# Designing an antibody against HypA

The target is the hydrogenase maturation factor HypA from Enterobacteriaceae: MHELSLAFSVVELLEEQSKSQTFKRVTDVWIDIGALACIEPQALESGLRSASQGTLAQGARFHLRTQPASAWCFECQQPFSTPHHRGDCPRCGSHQIQVAKGDEMRLKEIAVE

The starting antibody Fv, numbered sequentially along each chain, is: VH: QVQLVQSGAEVKKPGSSVKVSCKASGGKIRGQILSWVRQAPGQGLEWMGWILPVTGEMNYAQKFQGRVIITADESSNTAYMELNSLKSEDTAVYYCAKDENGRVGGRISIPLFVIDIWGQGTMVTVSS VL: DIVLTQTPLSLPVSLGDQASISCRSSQSVVDSYGGSSLHWYLQKPGQSPKLLIYKVSNRYSGVPDRFSGSGSGTDFTLKISRVEAEDLGVYFCSQGSSDDPGTFGAGTKLELK

Nothing here was measured: all structures and outcomes are computed predictions.

1. Is VH I108Y/VL D100Y predicted to attach better than the starting design? No, far less well. VH I108, in CDR-H3, sits against target Q21, F23, I110 and V112 and hydrogen-bonds backbone to backbone with target I110. VL D100, in CDR-L3, forms a salt bridge with target K101. The variant cannot be placed reliably on the target, so its contacts offer no explanation.

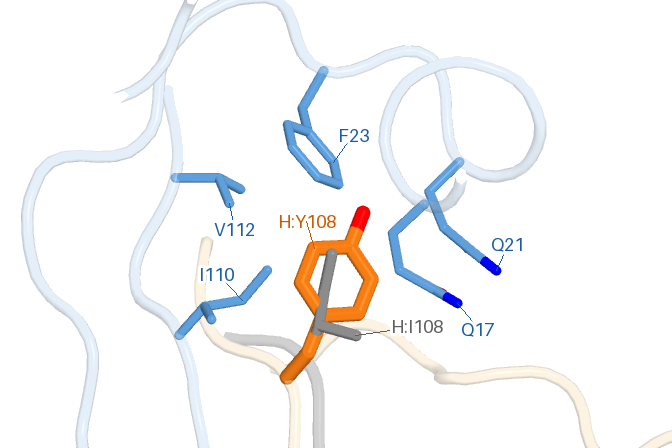
VH I108Y near target Q21, F23, I110 and V112, with the old side chain gray, the new one orange and target residues blue. Here and below, any dashes link polar atoms that lie close in one sampled model; only those that persist from model to model count as bonds in the text.

2. Good or bad for predicted binding: VH R30K/VL Y33P? Neither. In CDR-H1, lysine keeps the salt bridge that arginine makes with target E12, as suits a swap between positive side chains. In CDR-L1, proline still touches target E109 but loses tyrosine's contact with target W30, which suggests that this contact is dispensable. The starting design stays.

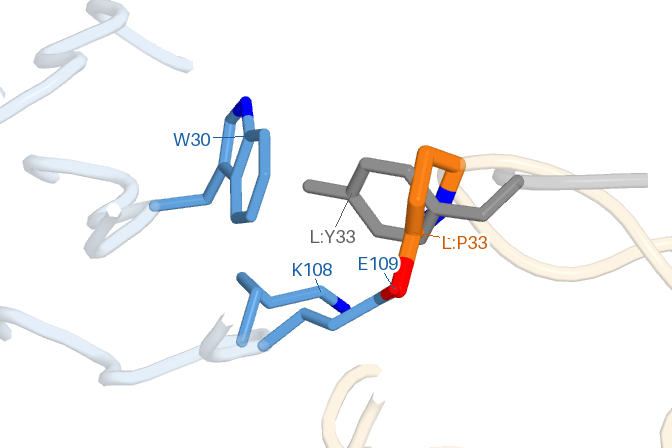
VL Y33P beside target W30, K108 and E109.

3. What is the likely impact of VH R103Y/VL Y33R on binding? Strongly negative, by prediction. The substitutions replace a CDR-H3 arginine that hydrogen-bonds to the backbone of target T22, and the tyrosine lying against target W30 and E109. No dependable binding arrangement emerges, and neither change can be singled out.

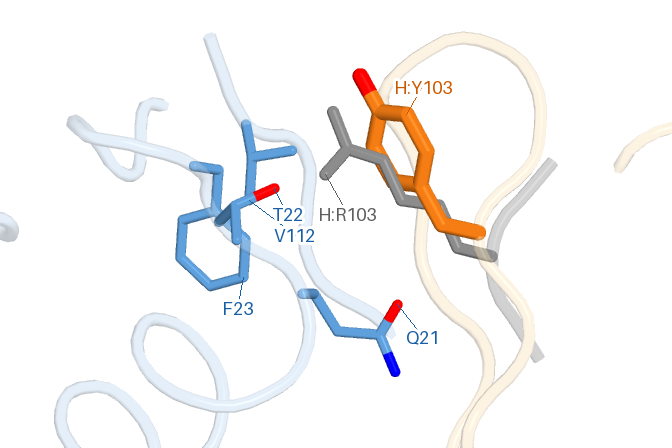
VH R103Y near target Q21, T22, F23 and V112.

4. Would I regret ordering VH R107M/VL Y33F? Probably, since predicted binding gets worse. Methionine preserves the CDR-H3 arginine's contacts with target W30 and A111, but cannot form its salt bridge with target E109. Phenylalanine touches target E109 and loses target W30. Proline lost that same contact without evident harm, so the missing salt bridge is the likelier cause.

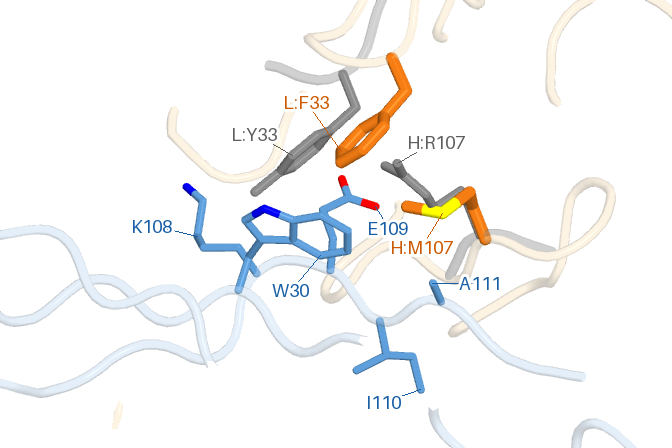
VH R107M and VL Y33F with target W30, E109 and A111.

5. What affinity change is expected for VH T55L/M58K? An increase. In CDR-H2, VH T55 has no lasting contact, whereas leucine reaches target S9 and V10 on a helix and M105 and L107 on a strand. That largely hydrophobic patch plausibly suits a longer nonpolar side chain. VH M58 only grazes target E104 and R106, while the variant makes backbone hydrogen bonds to both from this position. Either substitution could contribute, and both carry forward in the best design so far.

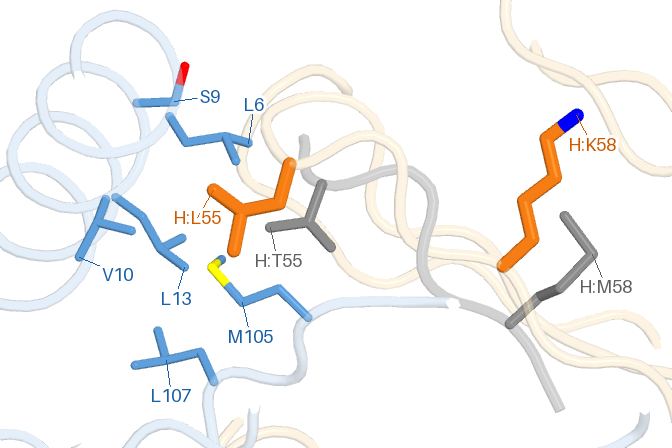
VH T55L and M58K with target S9, V10, L13, M105 and L107.

6. Does VH E57I/VL D100F attach better in the model than the best design so far? No, about as before. VH E57 rests against target R106 and hydrogen-bonds to the backbone of target L107; isoleucine touches target E104 instead, and the neighboring VH K58 loses its hydrogen bonds. Phenylalanine gives up the salt bridge from VL D100 to target K101. These polar contacts may matter little, or small gains elsewhere may offset them. Neither substitution is kept.

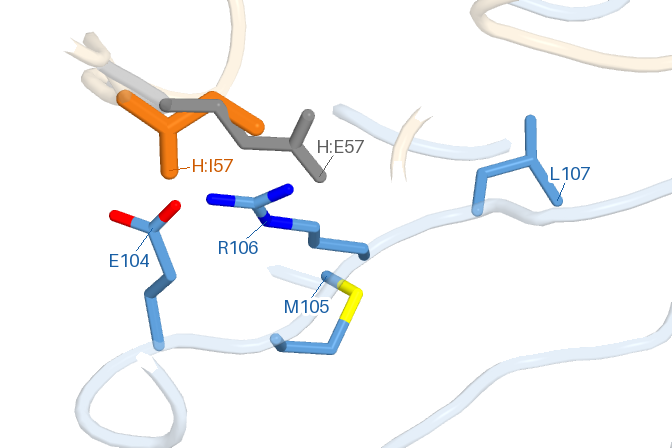
VH E57I beside target E104, M105, R106 and L107.

7. Is VH G31R/VL S98D good or bad for modelled binding? Neither. Glycine in CDR-H1 hardly reaches the target helix, while arginine lies against target E12 and E16 and forms a salt bridge with E12. In CDR-L3, aspartate loses serine's contact with target K108, despite its complementary charge. A gain and a loss may cancel here, and the pair is set aside.

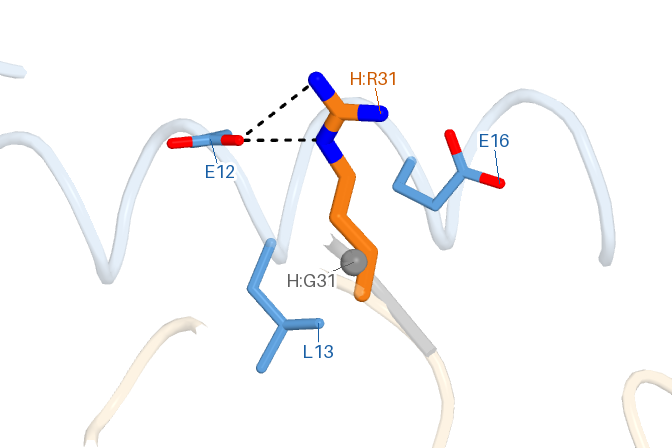
VH G31R facing target E12, L13 and E16.

8. How is VH I108D/VL Y33D predicted to affect binding? Negatively. Aspartate at VH 108 loses isoleucine's side-chain contacts and its backbone bond to target I110, only brushing target V112. The adjacent backbone bond between VH G106 and target V112 also goes. Aspartate at VL 33 lets go of target W30, K108 and E109. A short, charged side chain probably suits neither the hydrophobic patch around target I110 nor the neighborhood of acidic target E109.

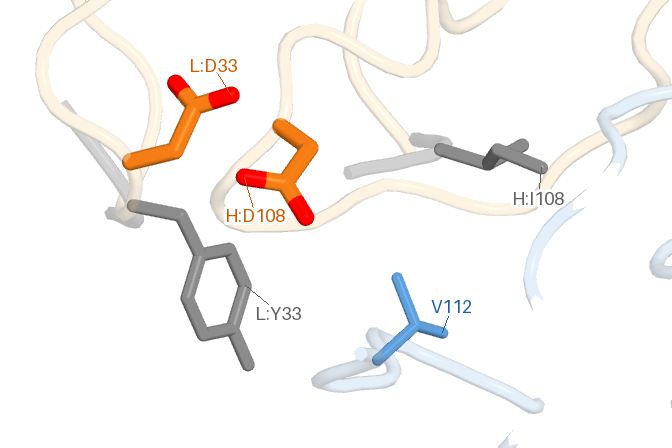
VH I108D and VL Y33D with target V112, the old binder overlaid on the new pose.

9. Would VH V54P/N101V be an order to regret? Probably, as predicted binding is much worse. VH V54, in CDR-H2, leans on target S9 and L13, which proline scarcely reaches. In CDR-H3, valine keeps the backbone hydrogen bond to target Q21 but loses asparagine's hydrogen bond and contact with target Q17. Both sites thus loosen their hold on the helix, and proline may also distort its loop.

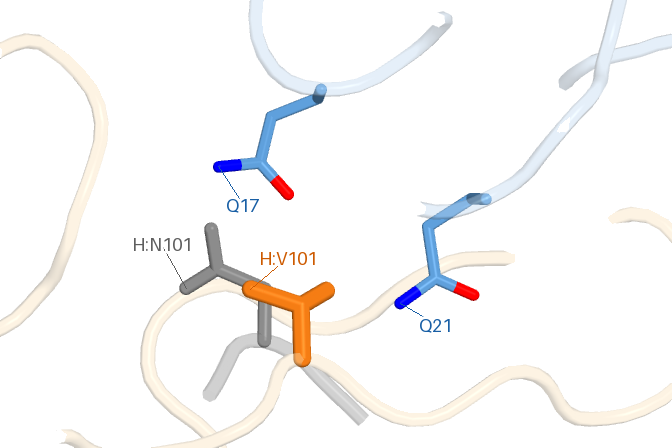
VH N101V next to target Q17 and Q21.

10. What is the expected affinity change for VH R107W/VL Y33W? A decrease. Tryptophan at VH 107 still meets target W30 and A111 but, like methionine, loses the salt bridge with target E109. Tryptophan at VL 33 retains target E109 and drops target W30 and K108. Larger rings apparently do not make up for the lost charge pair, although the two effects cannot be separated.

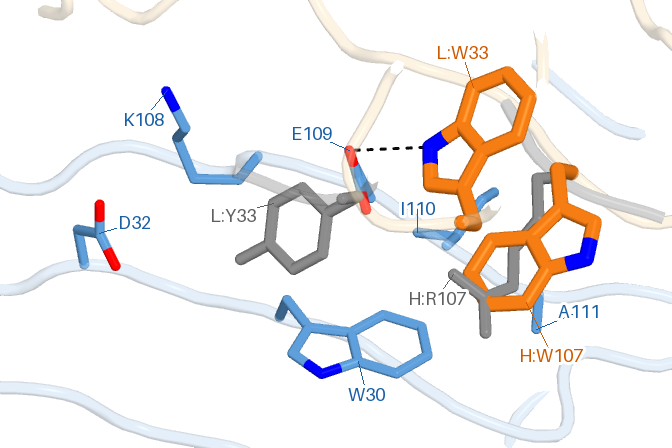
VH R107W and VL Y33W with target W30, K108, E109 and A111.

11. Is VH I108F/VL S98G predicted to attach more tightly? No, about as before. Phenylalanine keeps the backbone bond to target I110 and the contacts with target I110 and V112, while losing target Q21 and F23. Glycine drops serine's contact with target K108. VH 108 therefore seems able to hold a ring, so size alone is unlikely to explain the earlier tyrosine result. The best design so far is unchanged.

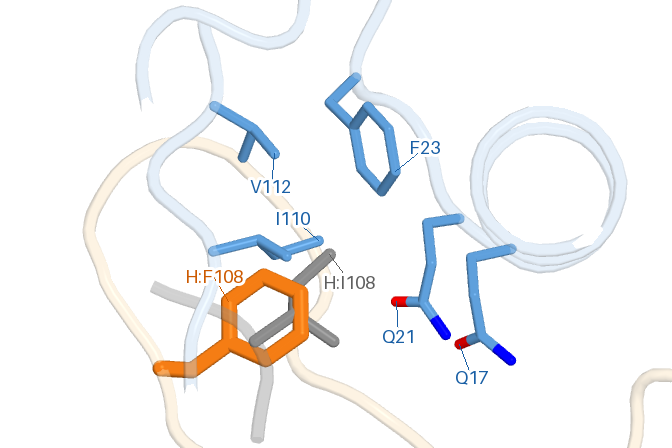
VH I108F among target Q21, F23, I110 and V112.

12. Good or bad for computed binding: VH L55I/E100R? Bad. Isoleucine keeps leucine's contacts with target S9 and M105 but misses target V10 and L107, perhaps because it branches closer to the backbone. In CDR-H3, arginine reverses the charge of VH E100 and loses its hydrogen bond to target Q21. Either loss could account for the decline.

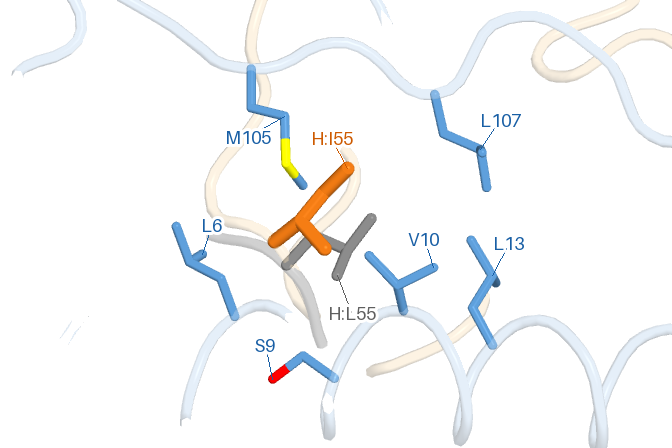
VH L55I with target S9, V10, M105 and L107.

13. What impact is VH R30M/VL Y33R predicted to have? A strongly negative one. Uncharged methionine loses the salt bridge to target E12 that both arginine and lysine make. Arginine at VL 33 touches target E109 without forming a salt bridge, and loses target W30 and K108. Both variants containing VL Y33R fare very poorly, which makes it suspect, but each also removes a VH arginine.

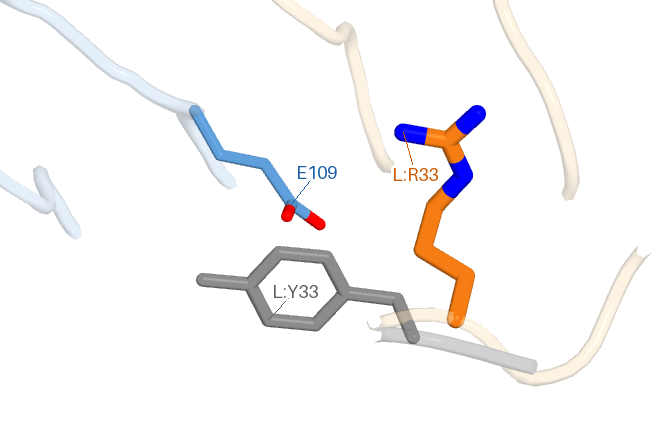
VL Y33R beside target E109, the old binder overlaid on the new pose.

14. Would I regret ordering VH G31Y/G106N? No, predicted binding improves. Where glycine offers almost nothing, VH Y31 lies across target E12, L13 and E16 and hydrogen-bonds to E12. A ring with a polar tip plausibly suits this mixed nonpolar and acidic surface. In CDR-H3, asparagine keeps glycine's backbone bond to target V112. The new contacts point to tyrosine, though it is not tested alone, and both substitutions join the best design so far.

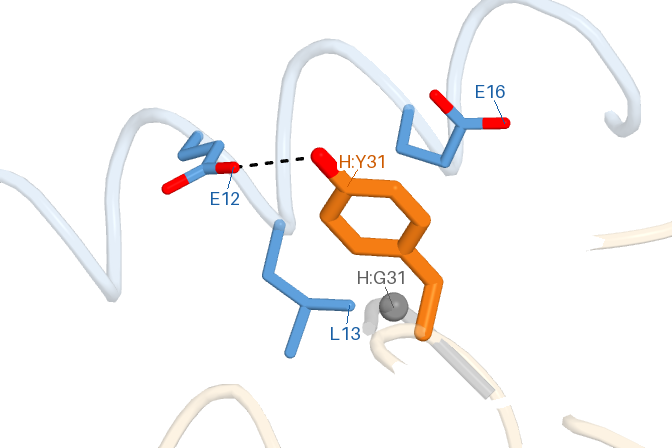
VH G31Y facing target E12, L13 and E16.

15. What affinity change is expected for VH Y31P/R107N? A large decrease. Proline retains only the contact with target E16, giving up target E12 and L13. Asparagine, short and neutral, loses the salt bridge with target E109 and merely skims target W30 and A111. The variant probably suffers from weakening its grip on the helix and the strands at once.

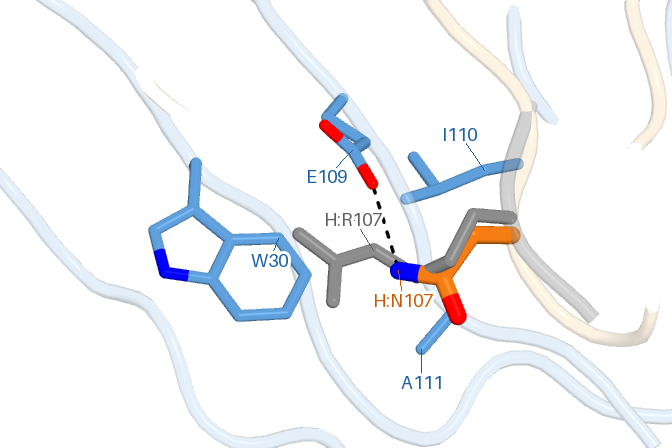
VH R107N near target W30, E109, I110 and A111.

16. Is VH E57S/I110F predicted to attach better than the best design so far? Yes. In CDR-H3, VH I110 touches target L107 and bonds backbone to backbone with target K108. Phenylalanine keeps both and adds side-chain contact with target Q17, K108 and I110, plausibly filling the space between helix and strand. Serine gives up most of glutamate's contact with target R106 and its bond to target L107, while VH N59 now rests against target R106. Both substitutions are kept, with the credit unresolved.

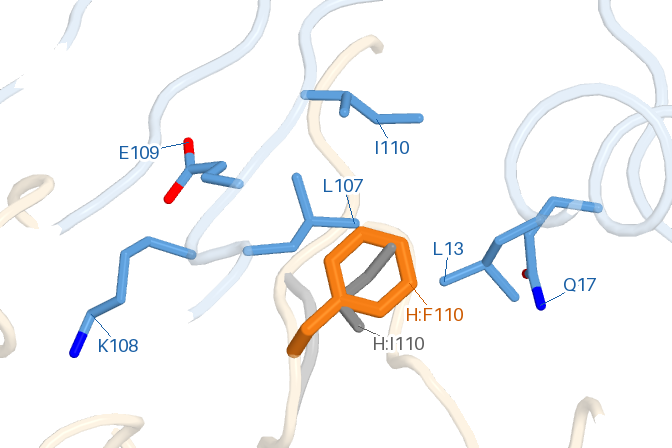
VH I110F among target Q17, L107, K108 and I110.

This last variant is the best overall. It carries VH G31Y/T55L/E57S/M58K/G106N/I110F with VL unchanged, has a confidently modelled interface, and is predicted to bind far better than the starting design.

Its sequence is: VH: QVQLVQSGAEVKKPGSSVKVSCKASGGKIRYQILSWVRQAPGQGLEWMGWILPVLGSKNYAQKFQGRVIITADESSNTAYMELNSLKSEDTAVYYCAKDENGRVGNRISFPLFVIDIWGQGTMVTVSS VL: DIVLTQTPLSLPVSLGDQASISCRSSQSVVDSYGGSSLHWYLQKPGQSPKLLIYKVSNRYSGVPDRFSGSGSGTDFTLKISRVEAEDLGVYFCSQGSSDDPGTFGAGTKLELK

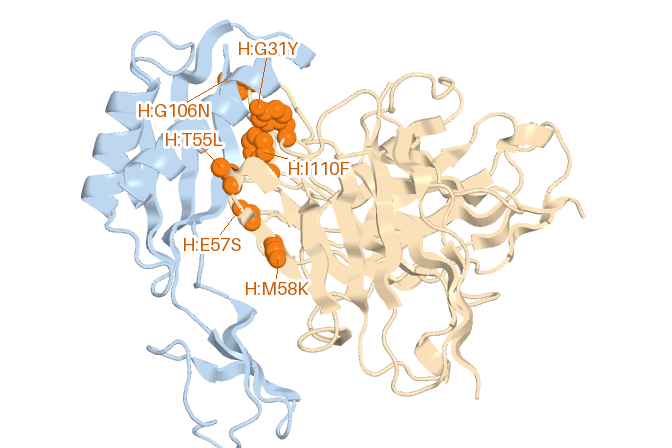
The final complex, with the target pale blue, the binder pale orange and side chains that differ from the start as orange spheres.

The predictions favor a binder that covers both HypA's helix from S9 to Q17 and its strand from M105 to V112. CDR-H3 follows that strand through backbone hydrogen bonds from VH 106, 108 and 110. The favored side chains are nonpolar at VH 108 (isoleucine or phenylalanine), phenylalanine at VH 110, leucine at VH 55 and tyrosine at VH 31. Around them, the predictions favor a positive charge at VH 30 for target E12, arginine at VH 107 for target E109, and hydrogen-bonding asparagine at VH 101 for target Q17. VH 57, VL 98 and VL 100 appear more forgiving.

Since every substitution came paired, the cautions are inferences too. The predictions argue against removing the charge at VH 30 or 107, placing aspartate at VH 108 or a charged residue at VL 33, and introducing proline at VH 31 or 54, where the binder meets the helix.